# Binding an acidic, glycine-bearing face of a fungal FN3 domain

The target is a fibronectin type-III domain-containing protein from Hypocreales, and the binder is an antibody Fv with a heavy chain (HC) and a light chain (LC). The site poses a mixed chemical problem. One stretch is crowded with aspartates and calls for positive charge. Beside it lie two glycines, which offer backbone but no side chains to hold. Elsewhere there are small serines and a proline, a greasy patch and a lone arginine. A binder has to satisfy all of these at once.

Structures and binding outcomes here are all computed predictions; nothing has been measured.

Target sequence: MADVPSETSTASLRPEPIVEEEEVSVTNGTVAIRWDVKGGKDRPHKAYMNTNYRLEGSPNIQGITISSSIPVKVLCYGGNPDDSPDLVLDGPTDGKNTFTPIRLASYRVEAR

Starting design: VH: EVQLVESGGGLVQPGGSLRLSCAASGFTIDDVKMSWVRQAPGKGLEWVSLIDTEGKTNYADSVKGRFIISRDNSKNTLYLQMNSLRAEDTAVYYCARGLLVTQMDVWGQGTTVTVSS VL: DIQLTQSPSFLSASVGDRVTITCRASQGSDYGAAWYQQKPGKAPKLLIYGADNLQSGVPSRFSGSGSGTEFKLTISSLQPEDFATYYCQQRYSGYIYTFGQGTRLEIK

In silico complex, binder last:
Amino acid sequence: MADVPSETSTASLRPEPIVEEEEVSVTNGTVAIRWDVKGGKDRPHKAYMNTNYRLEGSPNIQGITISSSIPVKVLCYGGNPDDSPDLVLDGPTDGKNTFTPIRLASYRVEAR
Amino acid sequence: EVQLVESGGGLVQPGGSLRLSCAASGFTIDDVKMSWVRQAPGKGLEWVSLIDTEGKTNYADSVKGRFIISRDNSKNTLYLQMNSLRAEDTAVYYCARGLLVTQMDVWGQGTTVTVSS
Amino acid sequence: DIQLTQSPSFLSASVGDRVTITCRASQGSDYGAAWYQQKPGKAPKLLIYGADNLQSGVPSRFSGSGSGTEFKLTISSLQPEDFATYYCQQRYSGYIYTFGQGTRLEIK
Repeated sequence: MADVPSETSTASLRPEPIVEEEEVSVTNGTVAIRWDVKGGKDRPHKAYMNTNYRLEGSPNIQGITISSSIPVKVLCYGGNPDDSPDLVLDGPTDGKNTFTPIRLASYRVEAR
Repeated sequence: EVQLVESGGGLVQPGGSLRLSCAASGFTIDDVKMSWVRQAPGKGLEWVSLIDTEGKTNYADSVKGRFIISRDNSKNTLYLQMNSLRAEDTAVYYCARGLLVTQMDVWGQGTTVTVSS
Repeated sequence: DIQLTQSPSFLSASVGDRVTITCRASQGSDYGAAWYQQKPGKAPKLLIYGADNLQSGVPSRFSGSGSGTEFKLTISSLQPEDFATYYCQQRYSGYIYTFGQGTRLEIK
């Protein structure tokens, strides 16, 4: 057995919506998210609502900052988004919210 | 204090049925993933079944169609209904809480099921 | 058929030794492995989750590493109380959970 398919290679996931460090808050159906990666640099994203995004390399996430103009939830998955969410994070946040590290491979943002 | 206590194990003939219970305390059972894991005498751990916070379930192939996982949130109790039991189902059955993606951080003491003529 | 194979299945070592147990999966996963310790007559105890995160209350001599198809548990300085059987565990999409066959560690 040479290789086994990775769950992160599904066609249904959009690439990470990486943005520049100084991205401003949400406009027009988007949400700004900053992921705090254990052992790595923060990952700033600008994400459309109701869209599944990949988190490349299954980073070990230990915190999040969510900037949104409406109440949202970020549904996080340790693999493909076919299962129920492994973590649900409410936004907007008041600064960075931290939590026990968890490996995440995909997410989507929904209104709440 | 977080605790899981299994009960309902016993001796049963092949083809019989048995229902296991797992009483949880110190947390709300529908806030976490819950699993059954079994261990045959002298053997390793085998995952049996899971129920998640939304009620979605899955089963190991060896028990699909014969075992049913469920919970009663008013009693804070997890169940495993075991039907059409076979000799290879003989094991200690543990319930376990799953807080994170791949962890089972709290386990009960186990209850023994013996399937024998 | 997803299999997790642990190496070695059996290990004898002295107090103070550094030991490493390897878990190799037939199929890769993004979830990161978990590691459990089980002593005779007792339920398993979680040591490591998400490949490399130490569970609260577990001694710092335990550590985990790896990704994809290969994961390792390391005990940096073996203690007499570390006599046990160790299991790796992996999750796959669709709620498929698999344990390795176990590694029995004996202290000389």

Numbering runs sequentially along each chain, not by an antibody scheme. The starting design is the first current lead, and each candidate is compared with whichever lead stands at the time.

## The glycine pair and the serine-proline edge

The first candidate carries LC D30E/Y31A, two neighbouring swaps in CDR-L1. In the current lead, the backbone of D30 hydrogen-bonds to target S58, while Y31 lies against target G78 and G79 and its side chain bonds to the backbone of G79. The D30E/Y31A variant probably binds much less strongly, by prediction, and the lead stays. The model finds no dependable placement for either new residue. Alanine has no ring to cover the glycines, which may matter, but the pair can't be separated.

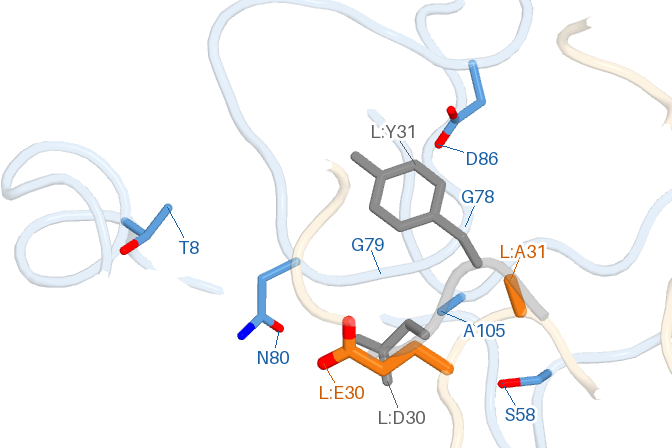
LC D30E/Y31A near target S58, G78 and G79, with old side chains in gray, new ones in orange and target residues in blue. Each close-up shows one of several predicted models, with close polar atoms joined by dashes; the text follows the consensus of the predictions, so the two can differ.

Next come HC K56H and LC D30Q. K56, in CDR-H2, bonds through its side chain to the backbone of target D82; D30 makes its backbone bond to S58. Adding K56H and D30Q to the binder should make binding weaker, the model predicts, so the lead is kept. H56 bonds to target S84 instead, and Q30 keeps the S58 bond. Histidine is a poorer source of positive charge than lysine, a possible handicap beside aspartates.

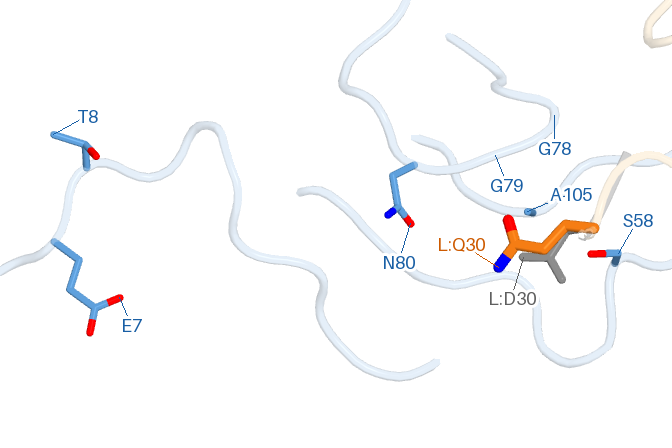
LC D30Q, drawn with target S58, G78 and G79.

The following candidate pairs HC E54W with LC D30T. E54, in CDR-H2, bonds to and rests against target S84, and D30 still has its backbone bond to S58. Predicted binding to the target after E54W/D30T: improved, tentatively. This candidate becomes the current lead. W54 now covers both S84 and P85, while the T30 side chain bonds to the backbone of G78 and sits against A105. LC Y95 gives up its contact with D83. Tryptophan's broad aromatic surface plausibly suits the proline, though the two swaps share the credit.

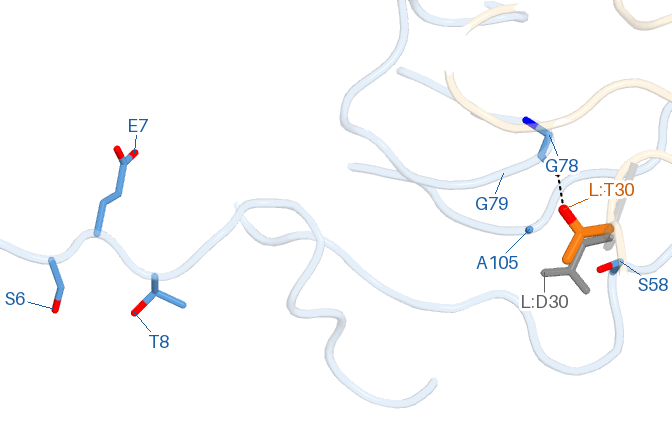
LC D30T, drawn with target S58, G78 and A105.

HC W54I and LC S93K are then tried on the new lead. W54 covers target S84 and P85; S93, in CDR-L3, only grazes N80 and D83. Seemingly, the W54I/S93K variant's predicted affinity for the target, compared with that of the current lead, is lower, and the lead stands. I54 hardly reaches S84, K93 makes only slight contact with D82 and D83, and T30 loses A105. Isoleucine's smaller surface is a likely contributor, but the lysine may share the blame.

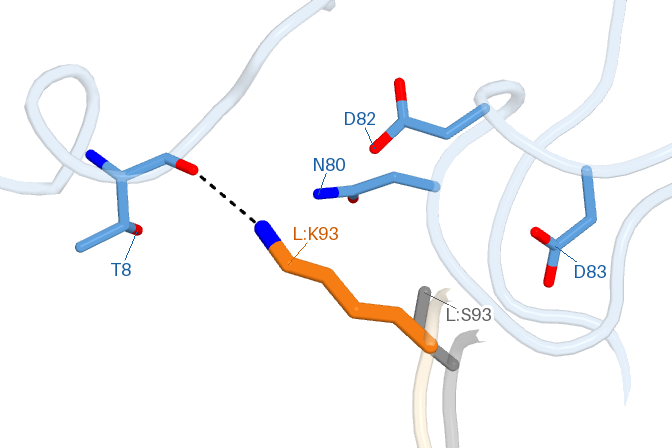
LC S93K, drawn with target N80, D82 and D83.

## The aspartate stretch

LC G94K is a single swap in CDR-L3, where the backbone of G94 hydrogen-bonds to target D83. The G94K variant probably binds far less strongly, on the model's reckoning, and isn't carried forward. K94 does form salt bridges with D82 and D86 and bonds to the backbone of S84, and HC L100 gains contact with D86. Yet the whole binder shifts on the target. A long side chain in place of glycine may cost more in fit than its charge returns.

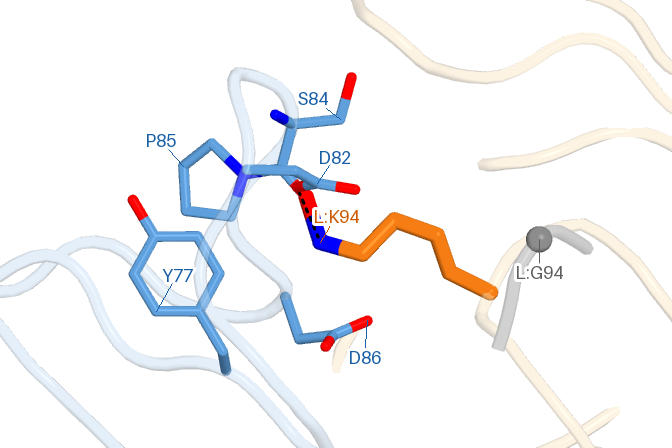
LC G94K, with the old binder laid onto the new pose, near target D82, S84 and D86.

LC Y31N/R91Y changes CDR-L1 and CDR-L3 together. Y31 rests on target G78 and G79 and, in this lead, bonds to D83; R91 forms salt bridges with D83 and D86. Adding Y31N/R91Y to the binder should make binding much weaker, according to the prediction, and the lead is unchanged. Neither new residue gets a reliable position. The candidate gives up both an aromatic ring and a positive charge, either of which could explain the drop.

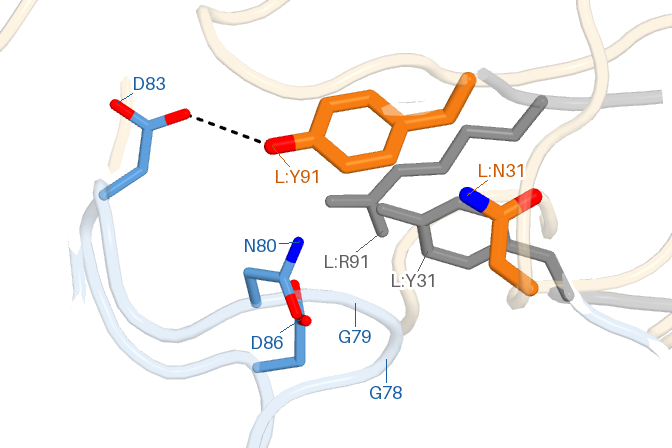
LC Y31N/R91Y, drawn with target G78, G79, D83 and D86.

## The greasy patch and its surroundings

HC L100Q/V101L falls in CDR-H3. L100 lightly touches target T100 and I102, and V101 sits against I102. Predicted binding to the target after L100Q/V101L: about unchanged, tentatively. The lead remains in place. Q100 bonds to the backbone of T100 and rests on I102, while L101 spreads over G78, D86, I102 and R103. The contacts don't explain why this larger footprint brings no gain.

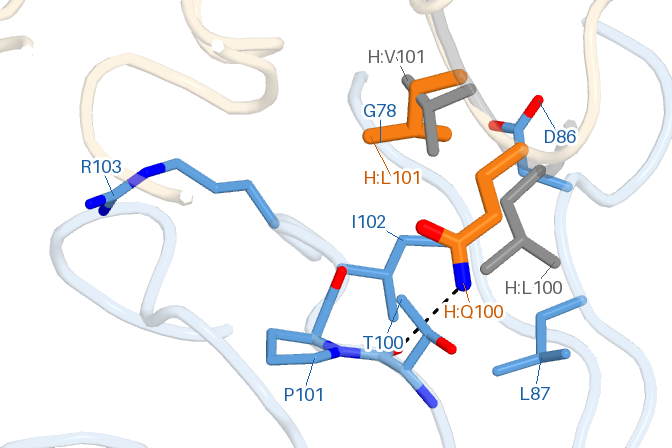
HC L100Q/V101L, drawn with target D86, T100, I102 and R103.

LC Y31Q/Y49K pairs the CDR-L1 tyrosine with a framework one. Y31 covers G78 and G79 and bonds to D83, and Y49 lies against target T100. Seemingly, the Y31Q/Y49K variant's modelled affinity for the target, compared with that of the current lead, is much lower, so the lead holds. The model can't place either replacement with confidence. Both swaps trade an aromatic ring for a flexible chain, a plausible cause that can't be pinned to one position.

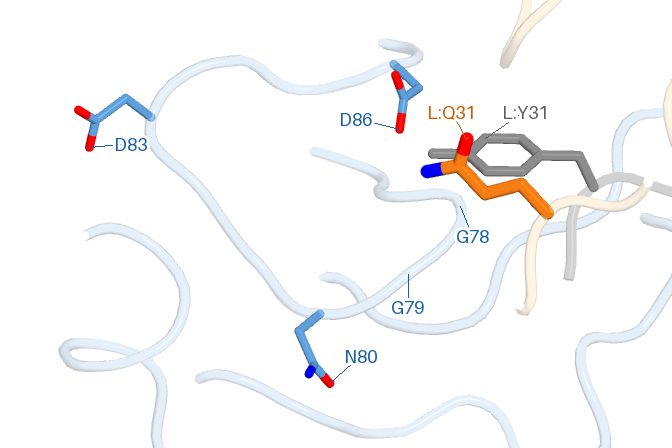
LC Y31Q, drawn with target G78, G79 and D83.

HC K56R is joined by LC G50A. K56 lightly touches target D83 and S84 in this lead; G50, in CDR-L2, uses its backbone to bond to R103. The K56R/G50A variant probably binds far less strongly, the computation suggests, and is dropped. R56 bonds to and leans on S84, and A50 keeps the R103 bond while adding contact with that residue. The local contacts look richer, so they don't account for the loss.

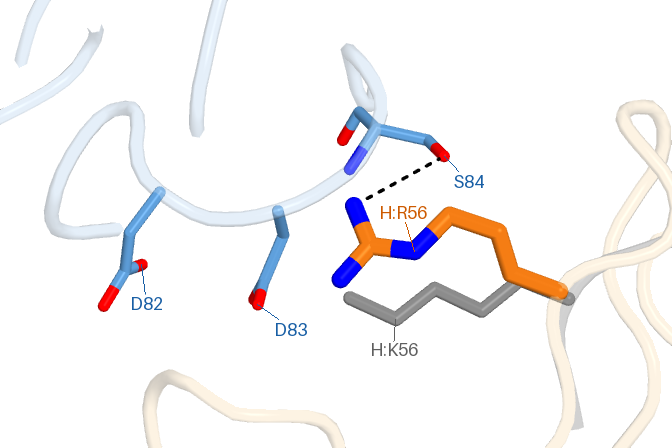
HC K56R, drawn with target D82, D83 and S84.

HC V101G stands alone. V101 sits against target I102. Adding V101G to the binder should make binding tighter, the model predicts, and this candidate becomes the current lead. G101 makes only slight contact with P101 and I102, so the visible contacts shrink and don't explain the gain. It does show that a side chain here isn't essential to the predicted interface.

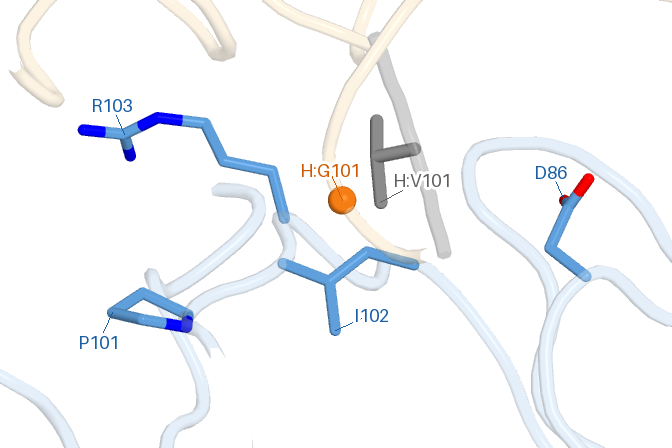
HC V101G, drawn with target P101, I102 and R103.

## The A105 side and the CDR-L3 edge

HC T53K and LC T30G come together. T53, in CDR-H2, has no lasting contact with the target; T30 bonds through its side chain to the backbone of G78 and rests against A105. Predicted binding to the target after T53K/T30G: sharply reduced, tentatively. The lead stays. K53 also finds no stable partner, and G30 only brushes S58, G78 and R103. Glycine has no side chain with which to replace threonine's contacts, a likely part of the loss.

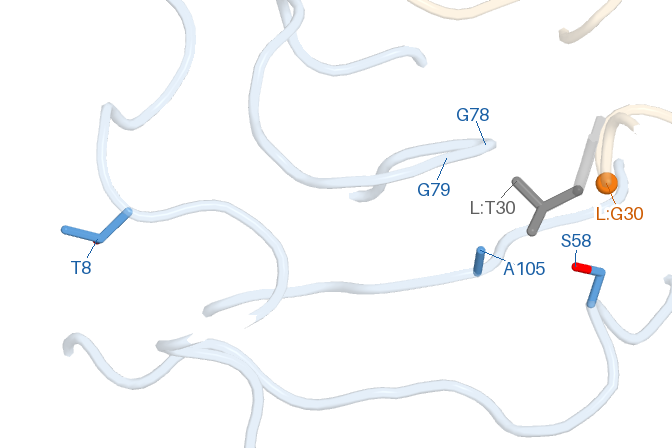
LC T30G, drawn with target S58, G78 and A105.

LC Y95W is a single swap in CDR-L3, where Y95 makes slight contact with target S84. Seemingly, the Y95W variant's predicted affinity for the target, compared with that of the current lead, is lower, and the lead is retained. W95 rests more fully on S84, but HC K33 loses its salt bridge with D86 and T30 loses A105. The bulkier ring may disturb these neighbours.

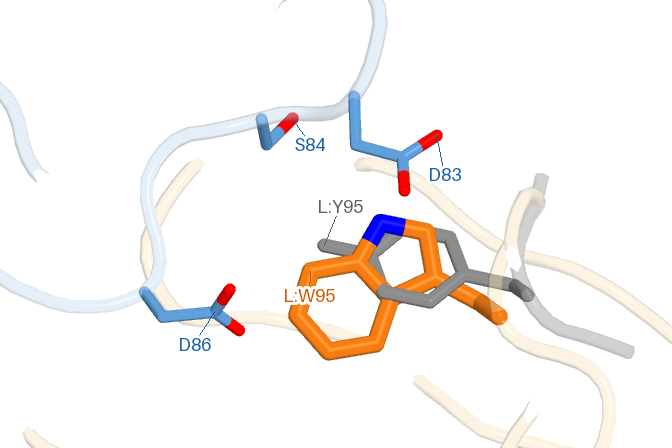
LC Y95W, drawn with target D83, S84 and D86.

LC Y92H, also in CDR-L3, replaces a tyrosine that lies against target E7. The Y92H variant probably binds about as strongly, in the model's estimate, and the lead is not replaced. H92 has no lasting contact with the target, which suggests that the tyrosine's touch on E7 contributes little.

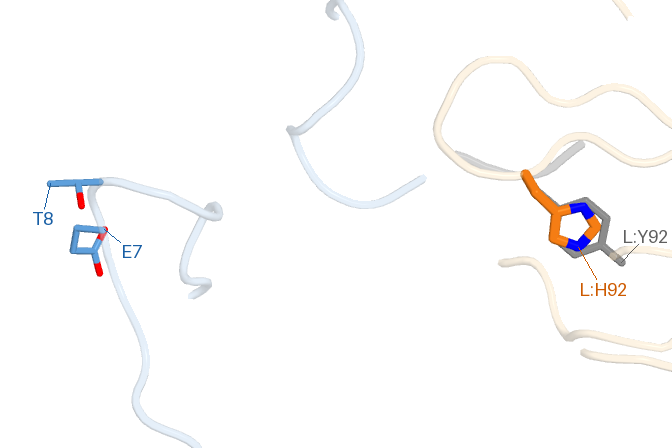
LC Y92H, drawn with target E7 and T8.

LC S93K/G94R changes the next two residues. S93 bonds to E7 through its backbone and to T8 through its side chain; G94 has no steady contact in this lead. Adding S93K/G94R to the binder should make binding much weaker, by prediction, so the lead survives. K93 holds nothing firmly, while R94 forms a salt bridge with D82 and rests on S84. T30 loses A105, and Y31 loses both its contact with G79 and its bond there. Two long charged chains may crowd this edge, whatever attraction the aspartates provide.

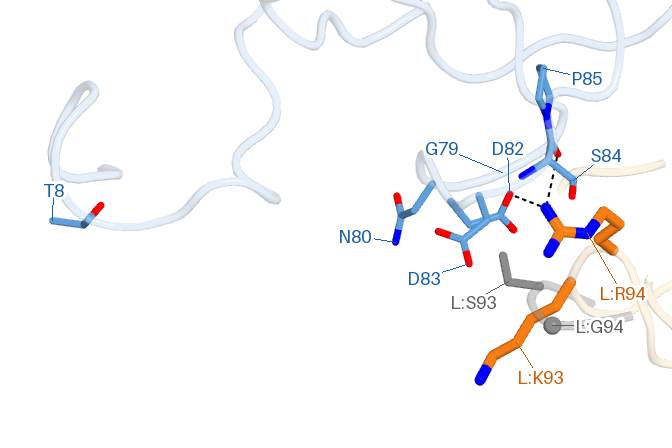
LC S93K/G94R, drawn with target T8, D82 and S84.

## CDR-L1 against the glycines, and CDR-H2 at S84

LC Y31T changes the CDR-L1 tyrosine alone. Y31 covers G78 and G79 and bonds to the backbone of G79. Predicted binding to the target after Y31T: greatly reduced, tentatively. The lead stays. T31 still sits against G78, but the G79 contacts vanish and the binder shifts. Threonine is smaller and has no aromatic ring, which probably leaves the glycines poorly covered.

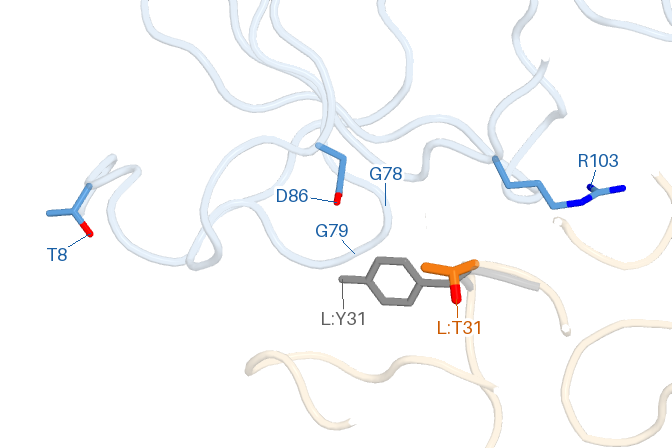
LC Y31T, drawn with target G78, G79 and R103.

LC T30D/Y92D places an aspartate in each of two loops. T30 bonds to the backbone of G78 and rests on A105; Y92 lies against E7. Seemingly, the T30D/Y92D variant's computed affinity for the target, compared with that of the current lead, is much lower, and it goes no further. The binder shifts: D30 now sits against G57, D92 touches nothing steadily, and R91 loses its salt bridge with D86. HC T53 gains a bond to S84 and Y49 one to the backbone of P101, but Y49 leaves T100, Y31 loses its G79 bond, and HC D52 ends up near D83, like charge facing like. Extra negative charge is a poor match for an acidic surface.

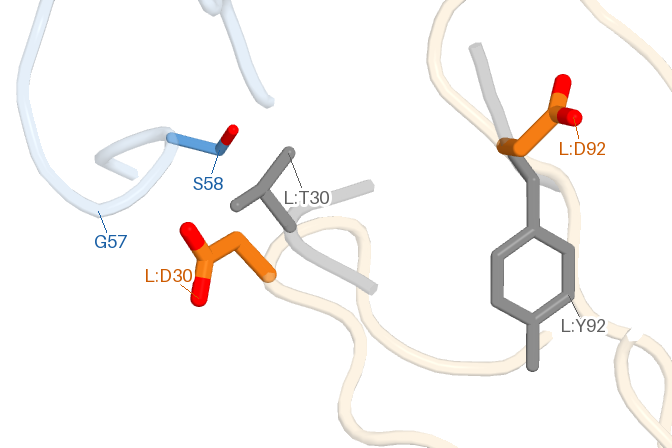
LC T30D/Y92D, with the old binder laid onto the new pose, near target G57 and S58.

LC Y31H/Y49G again pairs CDR-L1 with the framework. Y31 covers G78 and G79 and bonds to the backbone of G79; Y49 rests against T100. The Y31H/Y49G variant probably binds much less strongly, the model indicates, and the lead is kept. Neither replacement settles into a trustworthy position. Histidine is aromatic but smaller than tyrosine, and glycine has no side chain, so lost coverage is a reasonable guess.

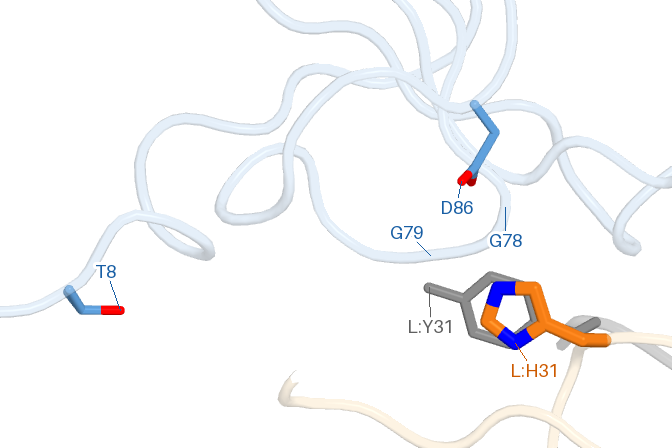
LC Y31H, drawn with target G78, G79 and D86.

HC D52K is a single swap in CDR-H2, where D52 hydrogen-bonds to target S84. Adding D52K to the binder should make binding weaker, on the computed evidence, and the lead is unchanged. K52 rests on S84 and the binder shifts. LC Y95 gains contact and hydrogen bonds at S84, but W54 loses both S84 and P85. Losing that aromatic cover probably outweighs the gains.

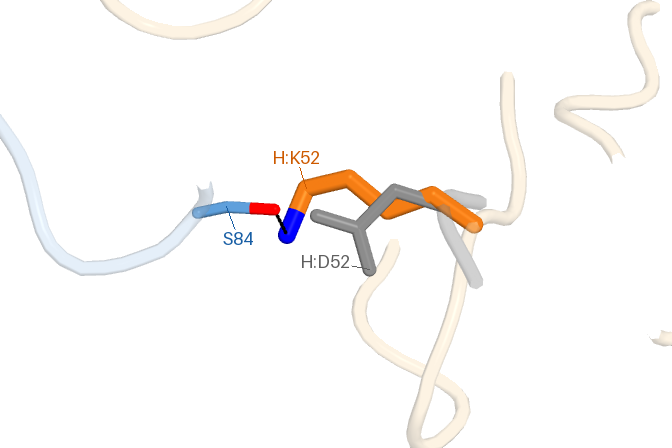
HC D52K, drawn with target S84.

## The overall best

The best design overall is the lead carrying HC E54W, HC V101G and LC D30T, and it is predicted to bind better than the starting design.

Final design: VH: EVQLVESGGGLVQPGGSLRLSCAASGFTIDDVKMSWVRQAPGKGLEWVSLIDTWGKTNYADSVKGRFIISRDNSKNTLYLQMNSLRAEDTAVYYCARGLLGTQMDVWGQGTTVTVSS VL: DIQLTQSPSFLSASVGDRVTITCRASQGSTYGAAWYQQKPGKAPKLLIYGADNLQSGVPSRFSGSGSGTEFKLTISSLQPEDFATYYCQQRYSGYIYTFGQGTRLEIK

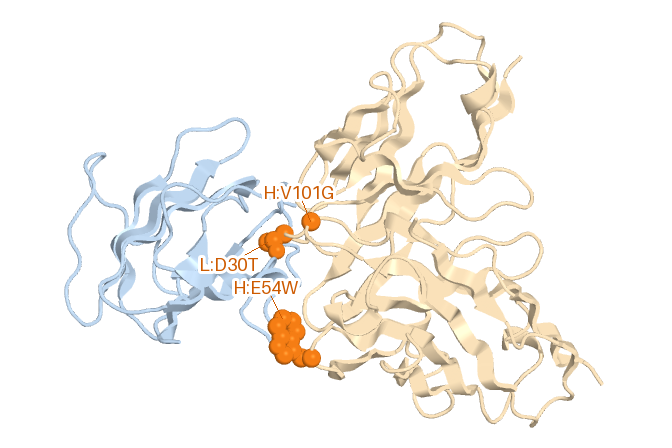
The whole final complex, with the target in pale blue, the binder in pale orange and the side chains that differ from the start as orange spheres.

## What this target wants from a binder

The predictions favor a tyrosine at LC 31, over the glycine pair. Every replacement tried there fares far worse, and the threonine swap shows it without a companion. At LC 30, threonine is the best choice seen, with a side chain that reaches the backbone of G78 and A105; glycine and acidic residues look poor, though every swap there came with another.

At the serine-proline edge, the predictions favor a broad aromatic at HC 54 and an aspartate at HC 52. The case for D52 rests on a single swap; the case for W54 rests on paired ones. HC K56 is best left as lysine, again with the doubt that paired swaps bring.

The aspartates reward positive charge only where it fits. HC K33 and LC R91 supply it in the final model, but long charged residues at LC 94 are predicted to hurt even when they form salt bridges. Glycine is the safer choice there, and tyrosine is preferred to tryptophan at LC 95. LC 92 tolerates histidine.

In CDR-H3, a small residue at HC 101 is favored, and extra contact with the greasy patch earns nothing visible. LC D52 and N53 go untested, but their polar contacts with R103, N60 and K38 in the final model are a reason to leave them alone. Above all, avoid bulk where glycine fits, added negative charge near the aspartates, and counting new contacts as proof of better binding.